Client: The target is a GNAT family N-acetyltransferase, with this sequence: MNIQLKVVTRENWEDALKLQVKDNQTKFVPSVAVSLAKVYIKPDGDAVEYQPFAIYNGDLMVGFVMHAVVKETTDMYWINGFIIDQKQQGNGYGKAALQESIYLIKNTFKACKEIRLTVHKDNISAKKLYESYGFQPLGHDYDGEEVYRLFV

The starting minibinder is: GIKLEVDEEVKEFAKKIVEEVKKKYKNKREMYDQLIIEALYYTDKLRKEEEEKLKEEGADEEDEEELEEALREFFKEYLSLLKDLLENN

Folding the sequences together gives this model.
Amino acid sequence: MNIQLKVVTRENWEDALKLQVKDNQTKFVPSVAVSLAKVYIKPDGDAVEYQPFAIYNGDLMVGFVMHAVVKETTDMYWINGFIIDQKQQGNGYGKAALQESIYLIKNTFKACKEIRLTVHKDNISAKKLYESYGFQPLGHDYDGEEVYRLFV
Amino acid sequence: GIKLEVDEEVKEFAKKIVEEVKKKYKNKREMYDQLIIEALYYTDKLRKEEEEKLKEEGADEEDEEELEEALREFFKEYLSLLKDLLENN
């Protein structure tokens, strides 16, 4: 297993658009198309920088994740739009990619003291994954999803 | 300056795109996803055309920043048009 995050570019974005979760998971996560649209729309305000990544195992694209950050803050570092392609699930790639996301944020943004994400209340498997890395609920929602944080 | 407007030709193309999406997809989620995909493709097409013009002119960082802003505004406007056409037809 050789999980790497590579920036979504003009050369790989069409492949990223083909990534799909299982049908019963579509209500829990946005499509890659929706996540990429946020780069243009900036729904969380102009100060937020959206950084889309394709998740690779070696040369194979297996998933997508986006970081939404406000530089020089302590707590505005979000993991968004995290998916593993339905054909690639069950291989430990989600666990490895989450670790790579956390590592990349910590090493890129020295001011970062916590990393946040949201998760659908009914997405139990994702909650278990996040909790296994030490993410804990903050006790409130954002945009209808539960907010979790990891101290770093 | 860089001018990327949703003019009448773009509007006519958008109508055709929405008609095709409505025929191919029955689920609103899938339709909206496809409209976003179409907007990304059209915006990438404009980017390539404008970058070719800027290359011929000897573009600088200010020109590139202006293009990025124009593309963002075009994407927002075009996607809004596609959504309106889907909802009103």

Consultant: All the structures and binding outcomes we discuss are computed predictions, not measurements.

Client: The first step puts asparagine in place of the binder's Asp33 and methionine in place of its Tyr42. Is predicted binding up, down or flat?

Consultant: Up, so this design becomes the reference, the best so far and the one we build on. Both mutations lie in binder helix 2. Asn33 keeps the aspartate's hydrogen bond to target Ser31 without the charge, while position 42 has no steady target contact before or after. Nearby, binder Leu40 gains packing against target Leu36, while binder Arg29 and Ile36 lose touch with target Thr26 and Val34, respectively. The mutations come together, so neither can take the credit alone.

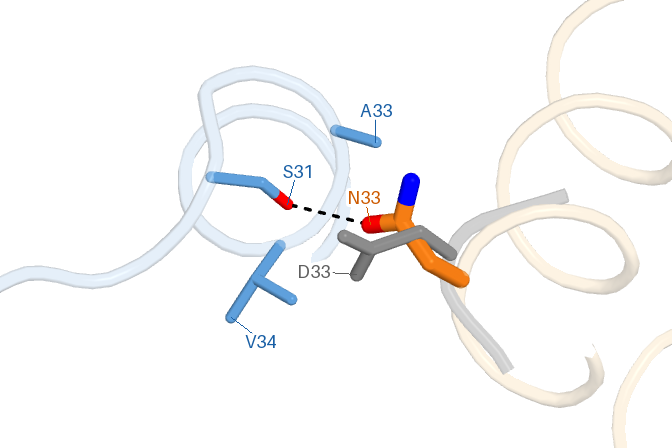
Asparagine (orange) in place of binder Asp33 (gray), with target Ser31, Ala33 and Val34 in blue. Dashes in these pictures mark polar contacts in a single prediction; some don't hold up in repeat predictions, and the text doesn't count them.

Client: How would you classify binding with phenylalanine in place of binder Ile36: increased, decreased or unchanged?

Consultant: Greatly decreased, in the prediction. In the reference, this helix 2 isoleucine rests against target Ala33. With phenylalanine, the binder cannot be placed reliably, so there are no new contacts to read. Possibly the ring is too bulky for so close an approach. Ile36 stays.

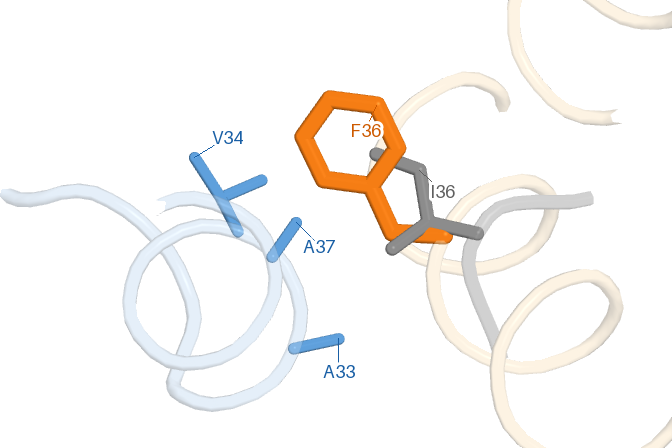
Phenylalanine in place of binder Ile36, with target Ala33, Val34 and Ala37.

Client: Consider tyrosine in place of binder Lys48. Does it raise, lower or preserve binding?

Consultant: It raises predicted binding, and Tyr48 joins the reference. The lysine, on helix 2, only grazes target Arg10, whereas the tyrosine packs against it. An aromatic ring offers arginine a flat surface to lie on, and the mutation also removes a positive charge near a positive target residue. Either could contribute.

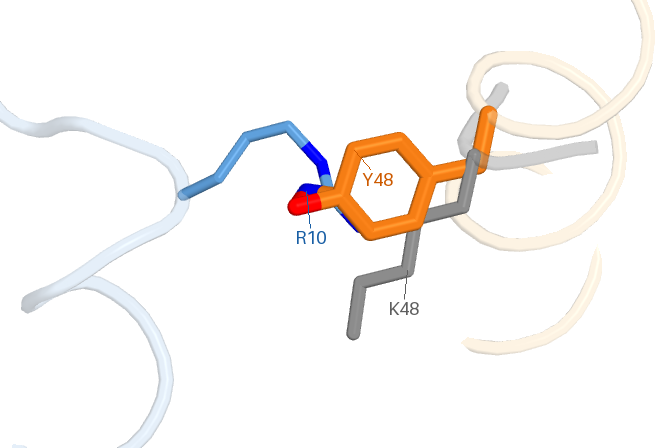
Tyrosine in place of binder Lys48, with target Arg10.

Client: True or false: threonine in place of binder Ile36, together with tyrosine in place of binder Thr43, strengthens binding.

Consultant: False; modelled binding gets much weaker, and both are dropped. These helix 2 positions keep their target partners, Ala33 for position 36 and Tyr40 for position 43. Elsewhere, binder Ile37 loses target Ala33, binder Tyr48 loses target Arg10, and binder Arg47 comes close to that same like-charged arginine. Binder Arg29 gains packing and a backbone hydrogen bond at target Thr26. This suggests the helix sits differently, though we cannot tell which mutation is responsible.

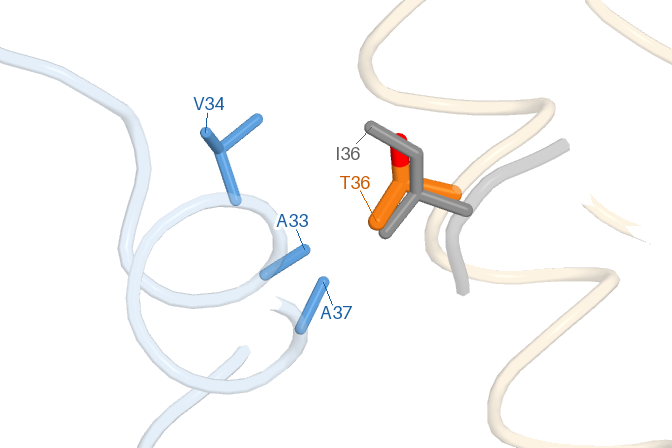
Threonine in place of binder Ile36, with target Ala33, Val34 and Ala37.

Client: Up, down or flat: binding with leucine in place of binder Arg72?

Consultant: Predicted to go far down, so the arginine remains. From helix 3, Arg72 lies against target Tyr40 and Lys42, while the leucine variant yields no trustworthy arrangement of the complex. Leucine is shorter and cannot hydrogen bond through its side chain, so the site may need arginine's reach and polar tip.

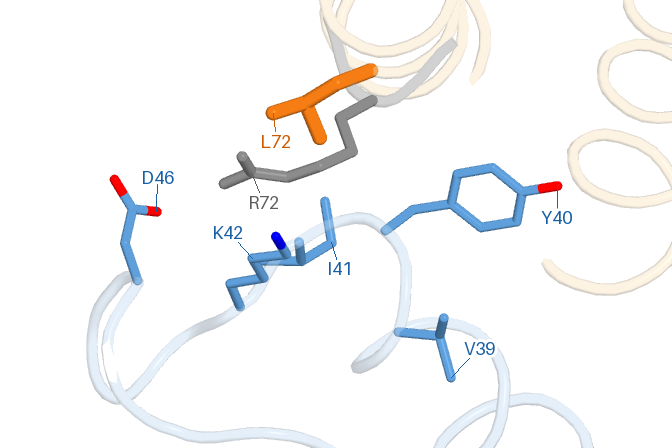
Leucine in place of binder Arg72, with target Val39, Tyr40, Ile41, Lys42 and Asp46.

Client: Classify the effect of tyrosine in place of binder Asn33. Is binding increased, decreased or unchanged?

Consultant: Computed binding is sharply decreased, and Asn33 is kept. The tyrosine packs against target Val34 but gives up the hydrogen bond to target Ser31. Aspartate and asparagine both make that bond, which suggests a short polar side chain fits here and a long aromatic one overshoots.

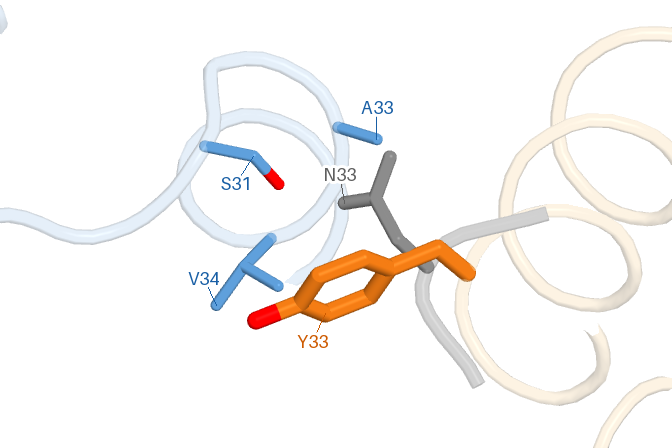
Tyrosine in place of binder Asn33, with target Ser31, Ala33 and Val34.

Client: Consider leucine in place of binder Phe75. Does that raise, lower or preserve binding?

Consultant: It lowers predicted binding a great deal, so the reference stands. Phe75, on helix 3, nestles against target Ala37, Tyr40 and Ile41. Leucine keeps Tyr40 and Ile41 but misses Ala37, which binder Leu40 now touches. Binder Arg29 also picks up target Thr26, while target Arg10 loses binder Tyr48 and has the like-charged binder Arg47 close by. The smaller side chain probably underfills this hydrophobic patch and lets the interface shift.

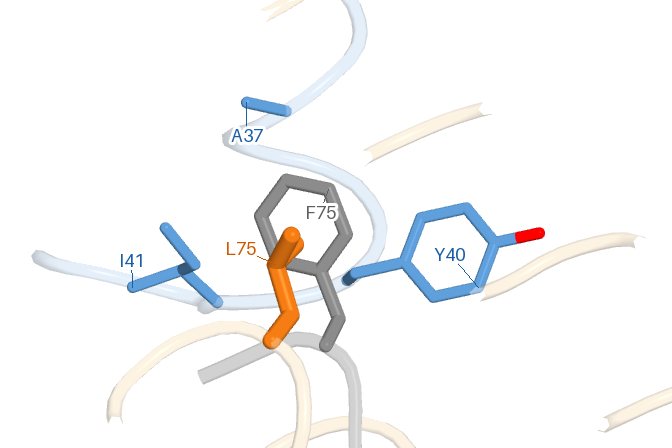
Leucine in place of binder Phe75, with target Ala37, Tyr40 and Ile41.

Client: True or false: phenylalanine in place of binder Lys76 strengthens binding.

Consultant: False; binding is expected to be far weaker, and we keep Lys76. This helix 3 lysine leans on target Ile41, presumably through its hydrocarbon stem, while phenylalanine finds no lasting contact. A rigid ring may be unable to follow the flexible lysine's path, although so large a drop is hard to explain from that contact alone.

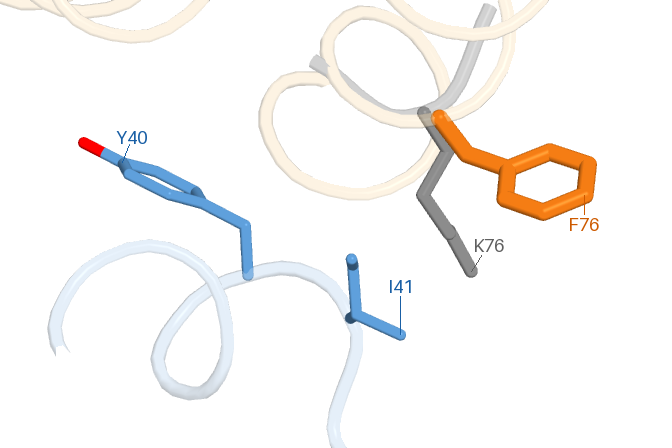
Phenylalanine in place of binder Lys76, with target Tyr40 and Ile41.

Client: With tryptophan in place of binder Phe75, is binding up, down or flat?

Consultant: Steeply down in the prediction, so Phe75 stays. Where phenylalanine fits against target Ala37, Tyr40 and Ile41, tryptophan leaves the binder's placement uncertain. Taken with the leucine result, this points to a site sensitive to size and shape, where being hydrophobic or aromatic is not enough.

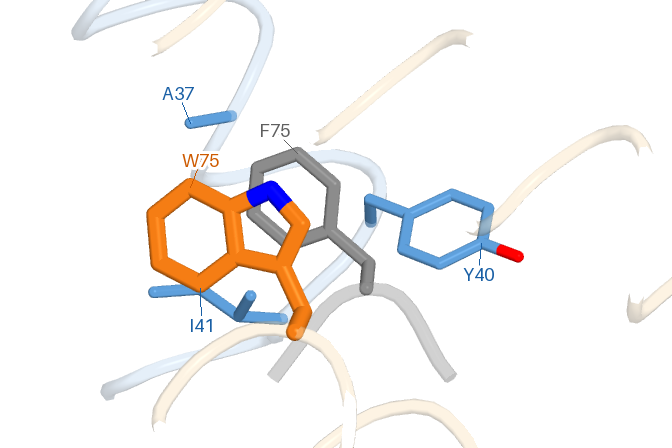
Tryptophan in place of binder Phe75, with target Ala37, Tyr40 and Ile41.

Client: Would you class binding as increased, decreased or unchanged with valine in place of binder Ile37?

Consultant: Essentially unchanged, as modelled, and the reference keeps isoleucine. Ile37, on helix 2, packs against target Leu17 and Ala33, while valine, a carbon smaller, only brushes them. This position seems to tolerate somewhat looser packing from a similar branched side chain.

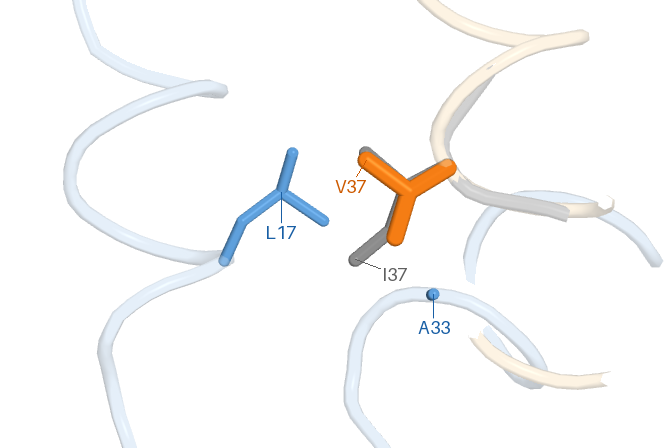
Valine in place of binder Ile37, with target Leu17 and Ala33.

Client: Consider arginine in place of binder Tyr41. Does it raise, lower or preserve binding?

Consultant: It raises computed binding, and Arg41 enters the reference. The tyrosine, on helix 2, lies against target Trp13 and hydrogen bonds to target Glu14. Arginine keeps the Trp13 packing and forms a salt bridge with Glu14. The gain plausibly comes from adding a complementary charge without giving up the tryptophan.

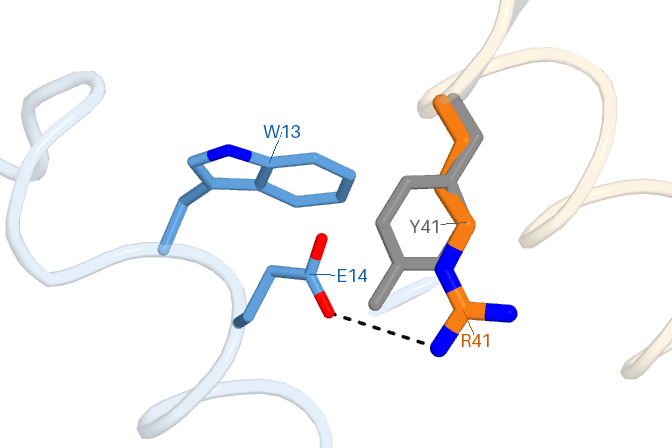
Arginine in place of binder Tyr41, with target Trp13 and Glu14.

Client: True or false: glutamate in place of binder Lys16 strengthens binding.

Consultant: False; predicted binding is essentially unchanged, and the mutation is not adopted. Position 16 is on helix 1, and neither side chain holds a contact with the target, which probably explains why reversing the charge matters so little.

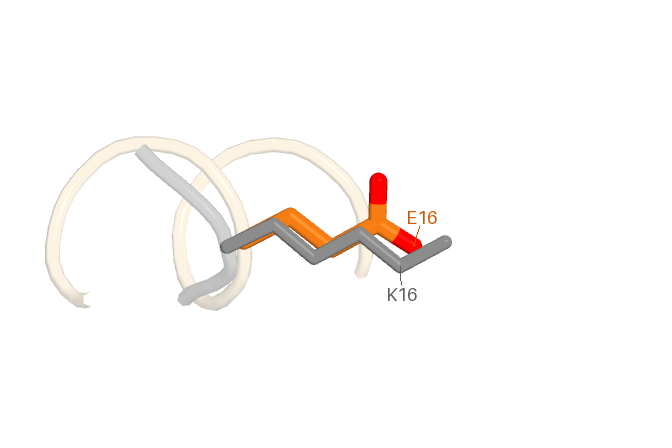
Glutamate in place of binder Lys16, with no target residue near enough to show.

Client: Now lysine in place of binder Phe13, plus lysine in place of binder Asp84. Up, down or flat?

Consultant: Flat, by the prediction, so the reference is unaltered. Position 13 on helix 1 and position 84 on helix 3 make no consistent contact with the target in either design. That fits the outcome, though it says little about the binder's own stability.

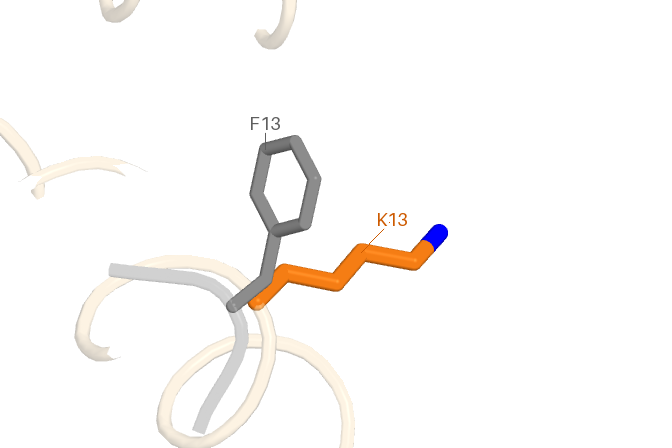
Lysine in place of binder Phe13, with no target residue close enough to appear.

Client: Classify binding with lysine in place of binder Arg72: increased, decreased or unchanged?

Consultant: Predicted binding is decreased, and Arg72 stays. In the current reference, the arginine packs against target Tyr40 and Lys42, hydrogen bonds to the Tyr40 backbone and forms a salt bridge with target Asp46. Lysine retains only the Tyr40 packing and brings its charge close to the positive Lys42. Since leucine also does poorly, the likely requirement is arginine's long reach and broad hydrogen-bonding tip, beyond charge alone.

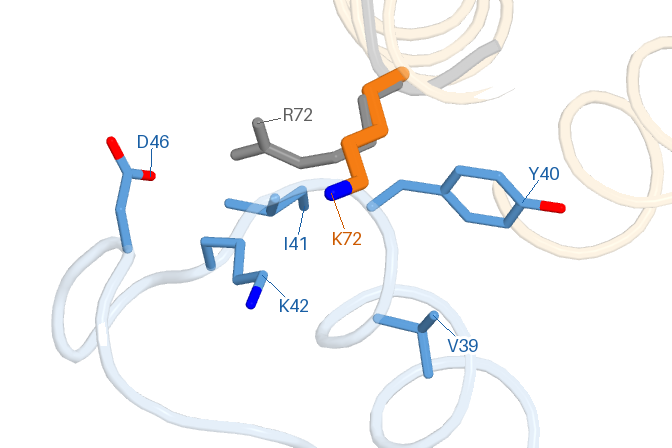
Lysine in place of binder Arg72, with target Val39, Tyr40, Ile41, Lys42 and Asp46.

Client: Consider aspartate in place of binder Phe75. Does it raise, lower or preserve binding?

Consultant: It lowers modelled binding severely and is discarded. Phenylalanine covers target Ala37, Tyr40 and Ile41, but with aspartate no dependable bound structure emerges. A short, charged side chain would be expected to leave that patch unfilled and be costly to bury.

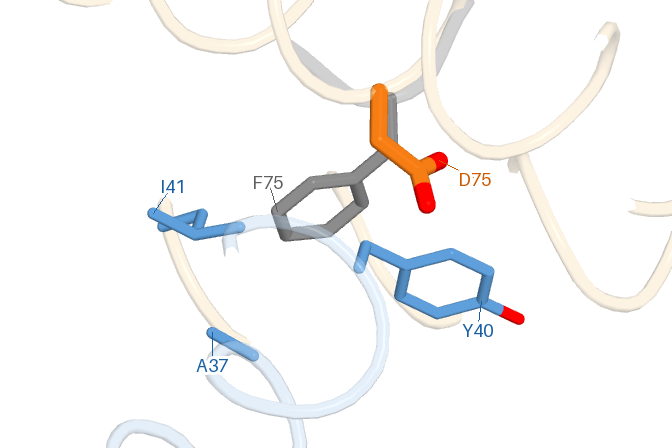
Aspartate in place of binder Phe75, overlaid on the reference's pose, with target Ala37, Tyr40 and Ile41.

Client: Which design is best overall?

Consultant: The one from the eleventh step, carrying Asn33, Arg41, Met42 and Tyr48. It is predicted to bind far better than the starting design, and its interface is modelled with confidence. Its sequence is: GIKLEVDEEVKEFAKKIVEEVKKKYKNKREMYNQLIIEALRMTDKLRYEEEEKLKEEGADEEDEEELEEALREFFKEYLSLLKDLLENN

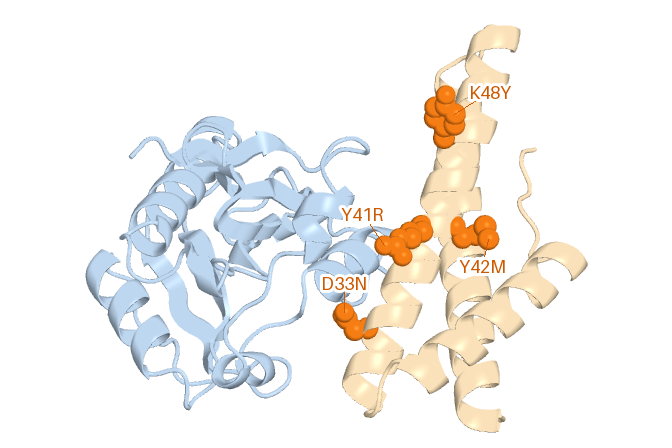
The whole final complex, with the target pale blue, the binder pale orange and the side chains that differ from the start as orange spheres.

Client: So what does this target want from a binder?

Consultant: The predictions favor a hydrophobic center built from helices 2 and 3. Phenylalanine at binder position 75 suits target Ala37, Tyr40 and Ile41. Aliphatic side chains do the neighboring work: binder Ile36 meets target Ala33, binder Ile37 meets target Leu17 and Ala33, and binder Leu40 spans target Trp13, Ala33, Leu36 and Tyr40. Valine is tolerated at 37.

Around that center, they favor a short hydrogen-bonding residue at binder position 33 for target Ser31, arginine at 41 for target Trp13 and Glu14, tyrosine at 48 for target Arg10, arginine at 72 for target Tyr40 and Asp46, and lysine at 76 for target Ile41. Binder Asp44 also forms a salt bridge with target Arg10, and binder Thr43 and Arg47 engage target Tyr40, though these, like Leu40, are not tested individually.

The predictions argue against aromatic rings at binder positions 33, 36 and 76, against trading Arg72 for leucine or lysine, and against combining Thr36 with Tyr43. Avoid replacing Phe75 too, since smaller, larger and charged substitutes all fare far worse. The steps that change only residues away from the interface bring no predicted gain.